# Nanobody substitutions at the PuuR interface

The target was the HTH-type transcriptional regulator PuuR, from Bacillota.

Target sequence: MVRFMRNEKLYQLRRERGLSQVKVASAVGITQSAYAMIERGQRYPRKETMKKLADYFGLTVDELFFK

Starting nanobody, numbered sequentially along the chain: EVQLQASGGGLVQAGGSLRLSCAASGRTSDIIFMAWFRQAPGKEREFVTAINMIGGRTSYTDSVKGRFTISRDNAKNTVYLEMNSLKPEDTAVYYCATLSLGGDYLIDSAKGYSYWGQGTQVTVSS

The predicted pose of the binder on its target:
Amino acid sequence: MVRFMRNEKLYQLRRERGLSQVKVASAVGITQSAYAMIERGQRYPRKETMKKLADYFGLTVDELFFK
Amino acid sequence: EVQLQASGGGLVQAGGSLRLSCAASGRTSDIIFMAWFRQAPGKEREFVTAINMIGGRTSYTDSVKGRFTISRDNAKNTVYLEMNSLKPEDTAVYYCATLSLGGDYLIDSAKGYSYWGQGTQVTVSS
Repeated sequence: MVRFMRNEKLYQLRRERGLSQVKVASAVGITQSAYAMIERGQRYPRKETMKKLADYFGLTVDELFFK
Repeated sequence: EVQLQASGGGLVQAGGSLRLSCAASGRTSDIIFMAWFRQAPGKEREFVTAINMIGGRTSYTDSVKGRFTISRDNAKNTVYLEMNSLKPEDTAVYYCATLSLGGDYLIDSAKGYSYWGQGTQVTVSS
């Protein structure tokens, strides 16, 4: 088993807006499973998907995934 | 083209400590993750730990929890693995690897890592 650091920014933004993981995943065109891996820090998606998530939450890719 | 140089391995008694280094050179601007994998005799290469070179977030396999620490020095494009409370089960060749921009990556899967060091042997005697 591997321990990942959760993407806290992504997690808090989703929670603050009352969104399910399914809702966010659907909005950016990925599966809920893929979104869950991204949120828990296991998966870094392609730049295109990073951009869609960043745009969805009103942030830059750097703010959401790299800072 | 990225080159990775791993060093710092050796023979140590159980309970001892070692510090591994992995220096990256070449086209390092696209590196987002550096990781350590290990391969024991007769076993598949397995994930040990990784660090995000930009934000510093880390991941560890459970078997090294609390004993190993990954850290980075971005000025030198180098990562370190501090290995404490070493056990005979930690005996392996330790490989460093790097993950670059452009793909879809699972941090703990060797398949996604583009460049690999030659490895450094760690042997822990009982």

All structures and outcomes here were inferred from computational predictions, not measured.

## CDR2 and CDR3 residues 103 to 107

The first candidate made the substitution S59N in the nanobody's CDR2. The starting design, which served as the first reference, had no reliable pose, so S59 had no assignable contacts. The candidate ranked worse and was dropped. It too lacked a reliable pose, leaving the decline unexplained.

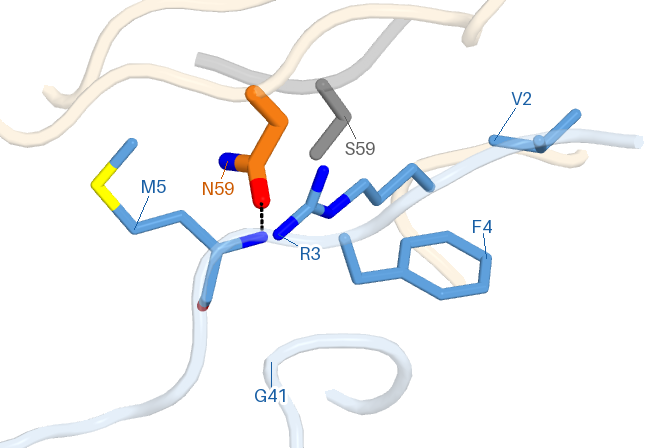
S59N near target V2, R3, F4, M5 and G41, with the old side chain gray, the new one orange and target residues blue. Throughout, dashed lines are the polar contacts of just the one model drawn; the description keeps to bonds found in a majority of the models.

Y105V and I107V changed two CDR3 residues whose contacts were likewise unknown. The pair came out ahead in the prediction and became the reference. A defined pose emerged: V105 and V107 made backbone hydrogen bonds with target Y44 and Q42, respectively, and V107 lay against target F4, Q42 and Y44. Valine favors extended backbones and may have suited this strand-like pairing, though neither substitution could be credited alone.

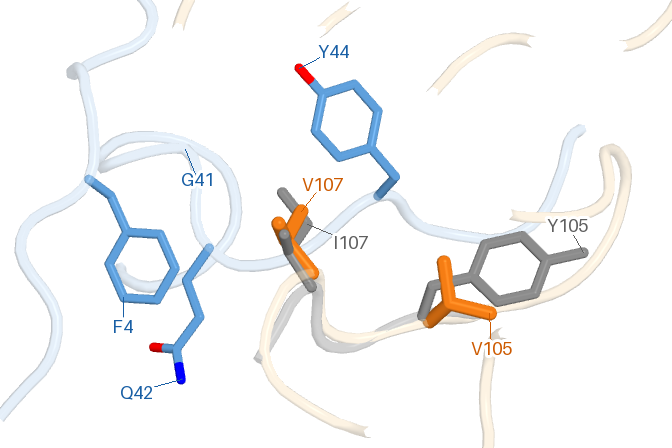
Y105V and I107V beside target F4, G41, Q42 and Y44.

V105L enlarged the residue whose backbone bonded to target Y44. The ranking was essentially unchanged, and valine stayed. Leucine kept the bond, which needs no particular side chain, although neighboring D104 lost contact with target P45.

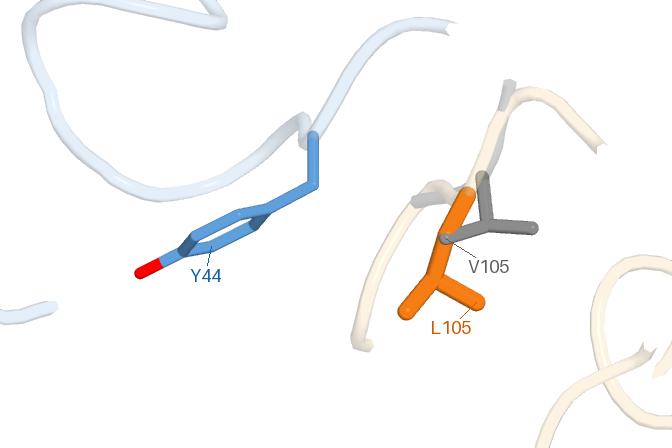
V105L beside target Y44.

V107Q replaced the valine nestled against target F4, Q42 and Y44. This candidate fell far behind, with no dependable pose. A longer, polar amide was probably a poor match for a site lined by two aromatic rings.

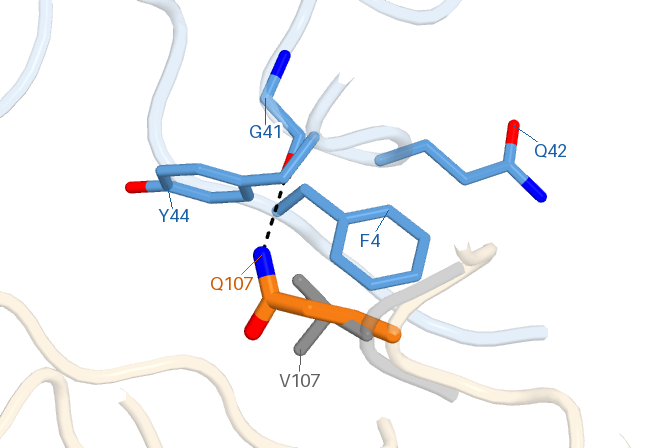
V107Q beside target F4, G41, Q42 and Y44.

G103F added a ring where glycine had only grazed target Y44, P45 and R46. It ranked better and was carried forward. Phenylalanine made equally marginal contact, while G55 in CDR2 gained a backbone hydrogen bond with target F66. The benefit may have been indirect, perhaps from restricting a flexible loop.

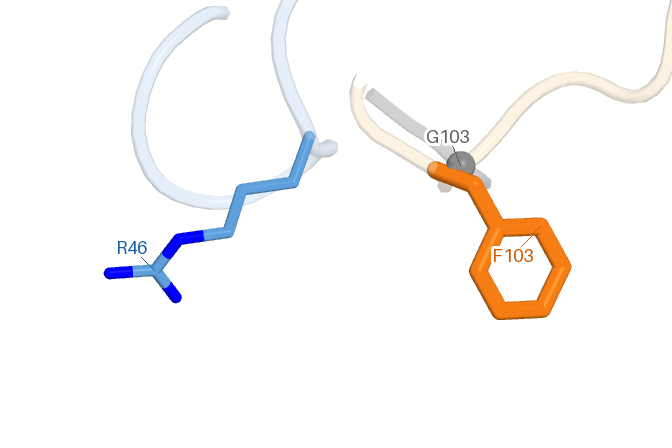
G103F near target R46.

## CDR2 near target M5 and CDR3 near target R43

The next candidate combined T58P and L106V. T58 had brushed target M5, and L106 had rested on target Q42 and R43. The reference held, as the pair ranked worse. P58 still only brushed M5, and V106 added target M37 to its contacts, but binder R57 lost its hydrogen bond to the target F65 backbone and binder D62 its salt bridge with target R3. Proline, which lacks a backbone NH, may have disturbed CDR2, though its effect was not isolated.

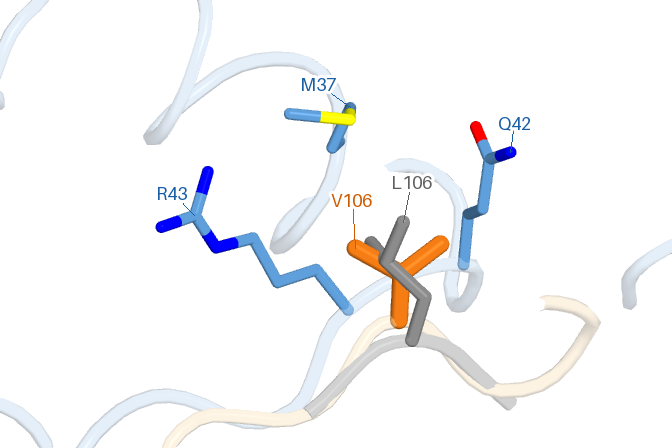
L106V beside target M37, Q42 and R43.

R57I removed an arginine that lay against target M5 and hydrogen-bonded to target Y44 and the F65 backbone. It came out behind in the prediction. Isoleucine kept only the M5 contact, suggesting that arginine's polar tip mattered along with its aliphatic stem.

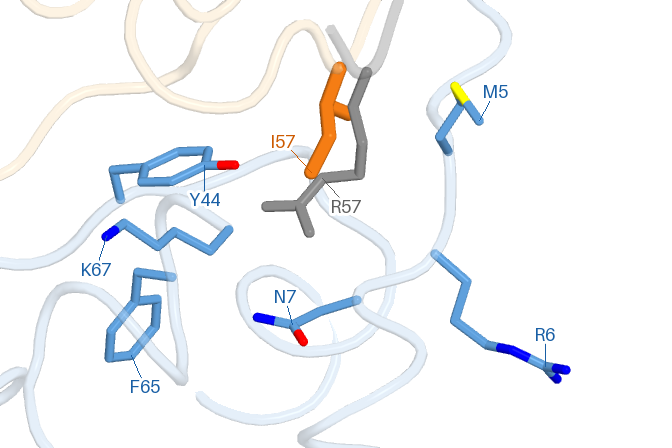
R57I among target M5, R6, N7, Y44, F65 and K67.

L106I came with D108S. L106 had touched target Q42 and R43, while D108 had sat against target V2 and F4 and hydrogen-bonded to Q42. This pair also ranked worse. I106 touched only target M37, and S108 stayed against V2 and F4 without the hydrogen bond. Both substitutions gave up contact with Q42, so either could have been responsible.

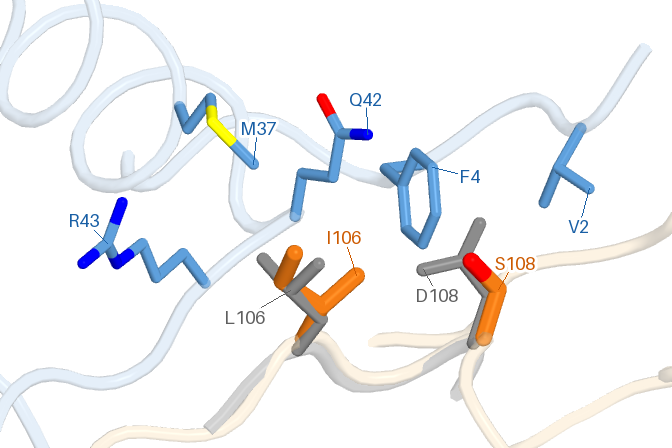
L106I and D108S with target V2, F4, M37, Q42 and R43.

## CDR3 along target Y44

S100R changed a CDR3 serine that had no consistent contact with the target. The candidate came out far ahead and became the reference. Arginine made no consistent contact either, but its neighbors L99 and L101 now met target Y44, while binder D62 lost its salt bridge with target R3. The substitution may have reshaped the loop, presenting both leucines to the tyrosine.

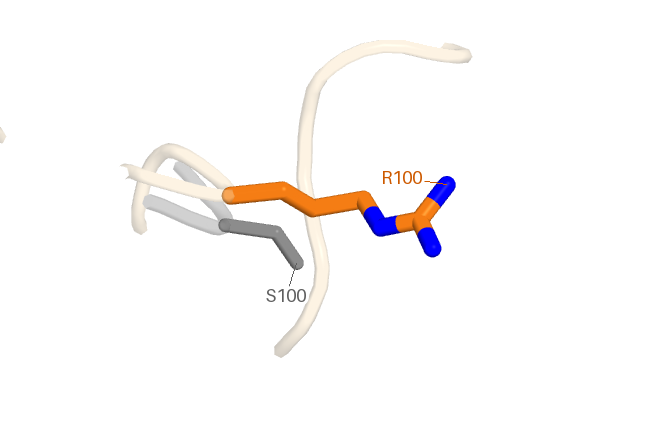
S100R, with no target residue close enough to be drawn.

D104L replaced an aspartate that formed a salt bridge with target R43 and lay against target P45 and R46. It ranked far worse, and the pose became uncertain. Removing a negative charge beside two target arginines was the likely cause.

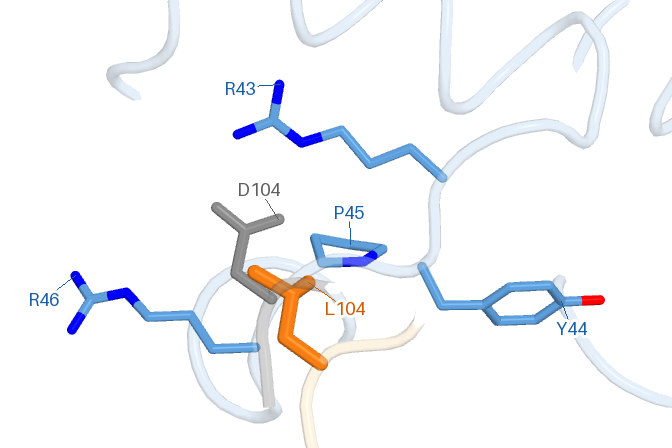
D104L, overlaid on the reference pose, with target R43, Y44, P45 and R46.

L101M altered the leucine touching target Y44 and F66. The prediction put it far behind. Methionine kept only F66, L99 also left Y44, and binder I54 and R57 lost their contacts with target K67, although R57 gained a hydrogen bond to Y44. Branched leucine seemed to fit these aromatic rings better than a more flexible, unbranched chain.

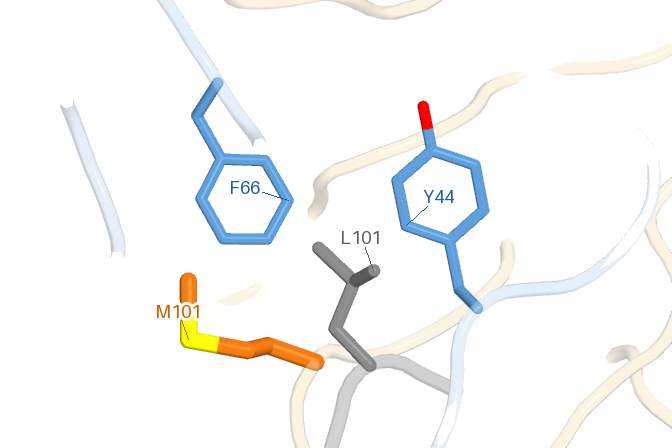
L101M beside target Y44 and F66.

D108W put a bulky ring in place of the aspartate against target V2 and F4. The result ranked far worse and had no reliable pose. Although those neighbors were hydrophobic, tryptophan may have been too large for the space.

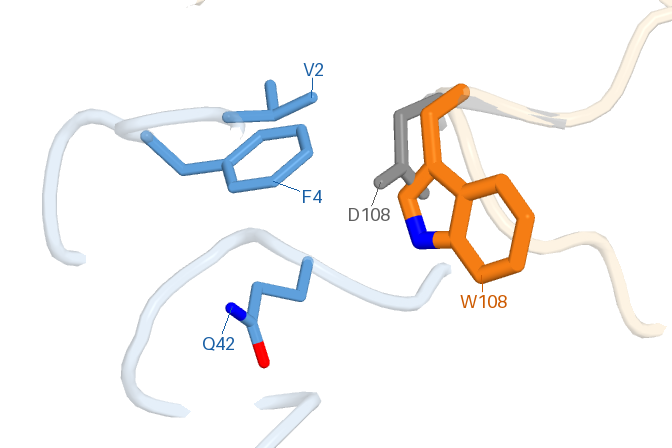
D108W beside target V2, F4 and Q42.

V105Y restored the starting residue where valine's backbone bonded to target Y44. It came out far behind the reference. That bond survived, and binder R57 gained one to Y44, but L99 left Y44, and binder R57 and T61 lost hydrogen bonds to the backbones of target K67 and M1, respectively. Since leucine had been tolerated in an earlier background, the larger ring probably disturbed the surrounding fit.

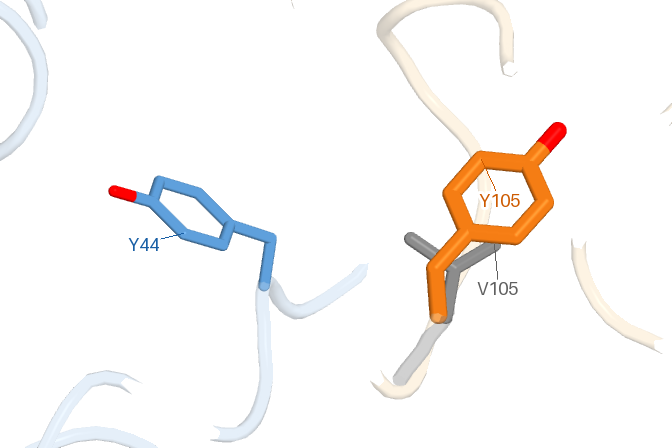
V105Y beside target Y44.

L101M, F103I, V105W and L106S were then made together. L101 had touched target Y44 and F66, F103 had grazed target Y44 to R46, V105 had bonded to the Y44 backbone, and L106 had rested on target R43. The combination ranked far worse, with no dependable pose. L101M and an aromatic residue at 105 had each been costly alone, but the blame could not be divided here.

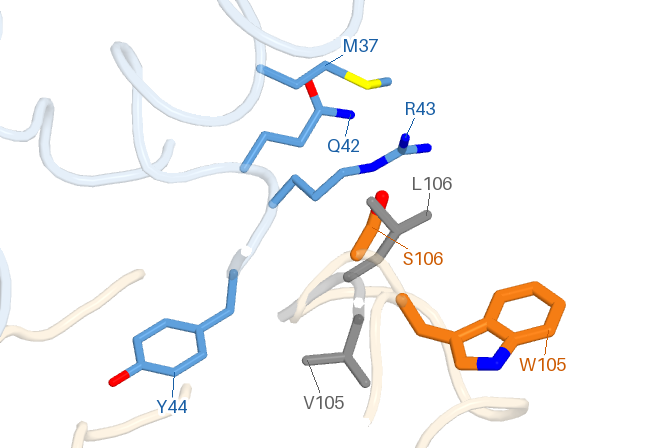
V105W and L106S with target M37, Q42, R43 and Y44.

## CDR1 and CDR2 around target F66

I32L in CDR1 was paired with N52G in CDR2. I32 had touched target F66, and N52 had hydrogen-bonded to that residue's backbone. The pair came out ahead and became the reference. L32 reached both target Y44 and F66, while G52 made no lasting contact. Binder R57 traded the backbone of target K67 for that of R6, and D108 regained its bond to target Q42, while I54 left K67 and L99 left Y44. Better packing on the two rings may have contributed, but neither substitution was tested alone.

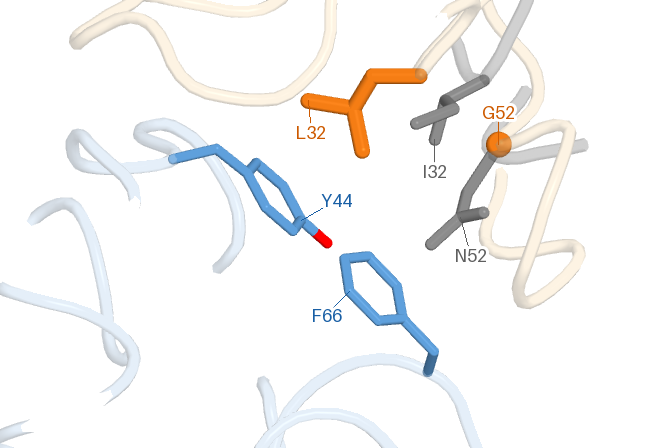
I32L and N52G with target Y44 and F66, the old binder overlaid on the new pose.

G55Y and R57Y introduced two tyrosines into CDR2. G55 had skimmed target F66, and R57 had lain against target M5 and bonded to the R6 backbone. This candidate ranked far worse and had no reliable pose. Losing arginine had hurt before, and a ring in place of glycine may have added crowding.

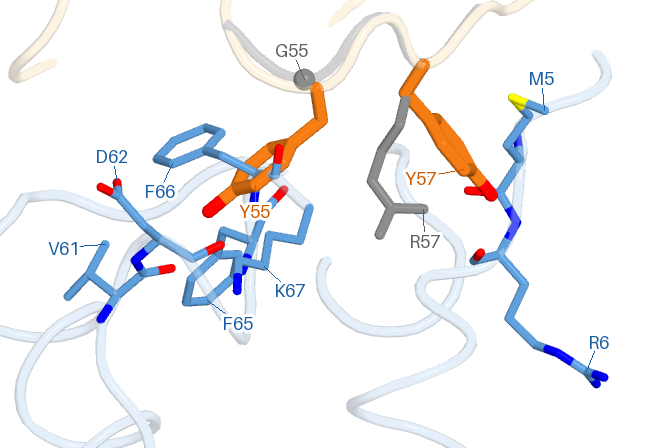
G55Y and R57Y, overlaid on the reference pose, with target M5, R6, V61, D62, F65, F66 and K67.

Another candidate combined F33L, I54V, G112S and S114N. F33 had touched target Y44 and I54 target F66, while the two CDR3 positions had no regular target contact. It ranked better and was kept. The smaller L33 and V54 retained their partners, and S112 and N114 still made no regular contact. Binder R57 switched from the backbone of target R6 to that of F65, T58 gained a backbone hydrogen bond with target M5, and L101 reached target M50. Trimming two hydrophobic side chains may have allowed closer seating, though no single substitution could be credited.

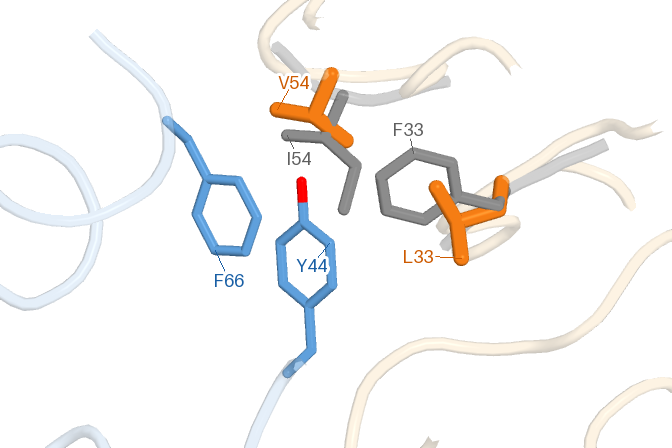
F33L and I54V beside target Y44 and F66.

## What the predictions favored against PuuR

That last candidate was the best overall, ranking far better than the starting design, with a confidently predicted interface.

Its sequence: EVQLQASGGGLVQAGGSLRLSCAASGRTSDILLMAWFRQAPGKEREFVTAIGMVGGRTSYTDSVKGRFTISRDNAKNTVYLEMNSLKPEDTAVYYCATLRLGFDVLVDSAKSYNYWGQGTQVTVSS

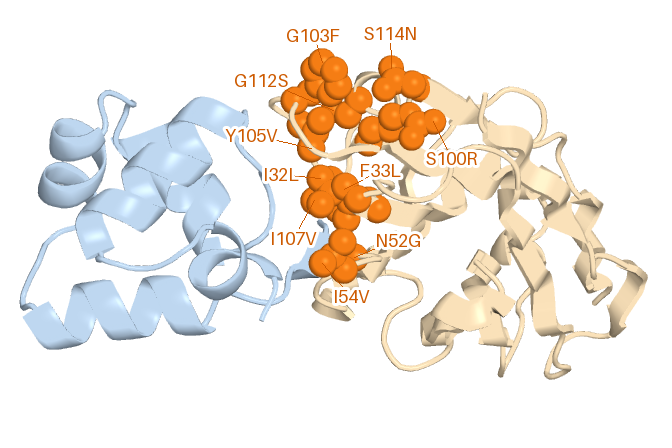
The final complex, with the target pale blue, the binder pale orange and side chains that differ from the start as orange spheres.

The predictions favored backbone pairing along two stretches of the target. Binder T58, Y60 and D62 paired with target M5, R3 and M1, respectively, while binder G102, V105 and V107 paired with target K47, Y44 and Q42. Valine suited binder position 107, and valine or leucine suited 105.

Target Y44 and F66 formed an aromatic patch that favored moderately sized aliphatic side chains, supplied by binder L32, L33, V54 and L101. Of these, only L101 was tested alone. The best-supported polar residues were binder D104, with its salt bridge to target R43, and binder R57, which hydrogen-bonded to target Y44 and the F65 backbone. Binder L106 and D108 were also worth keeping, beside target R43 and Q42, respectively. R100 and F103 improved the ranking with little or no direct contact, perhaps by shaping CDR3.

The predictions argued against aromatic bulk at binder positions 105 and 108, glutamine at 107, methionine at 101, and hydrophobic replacements for the charged residues at 57 and 104.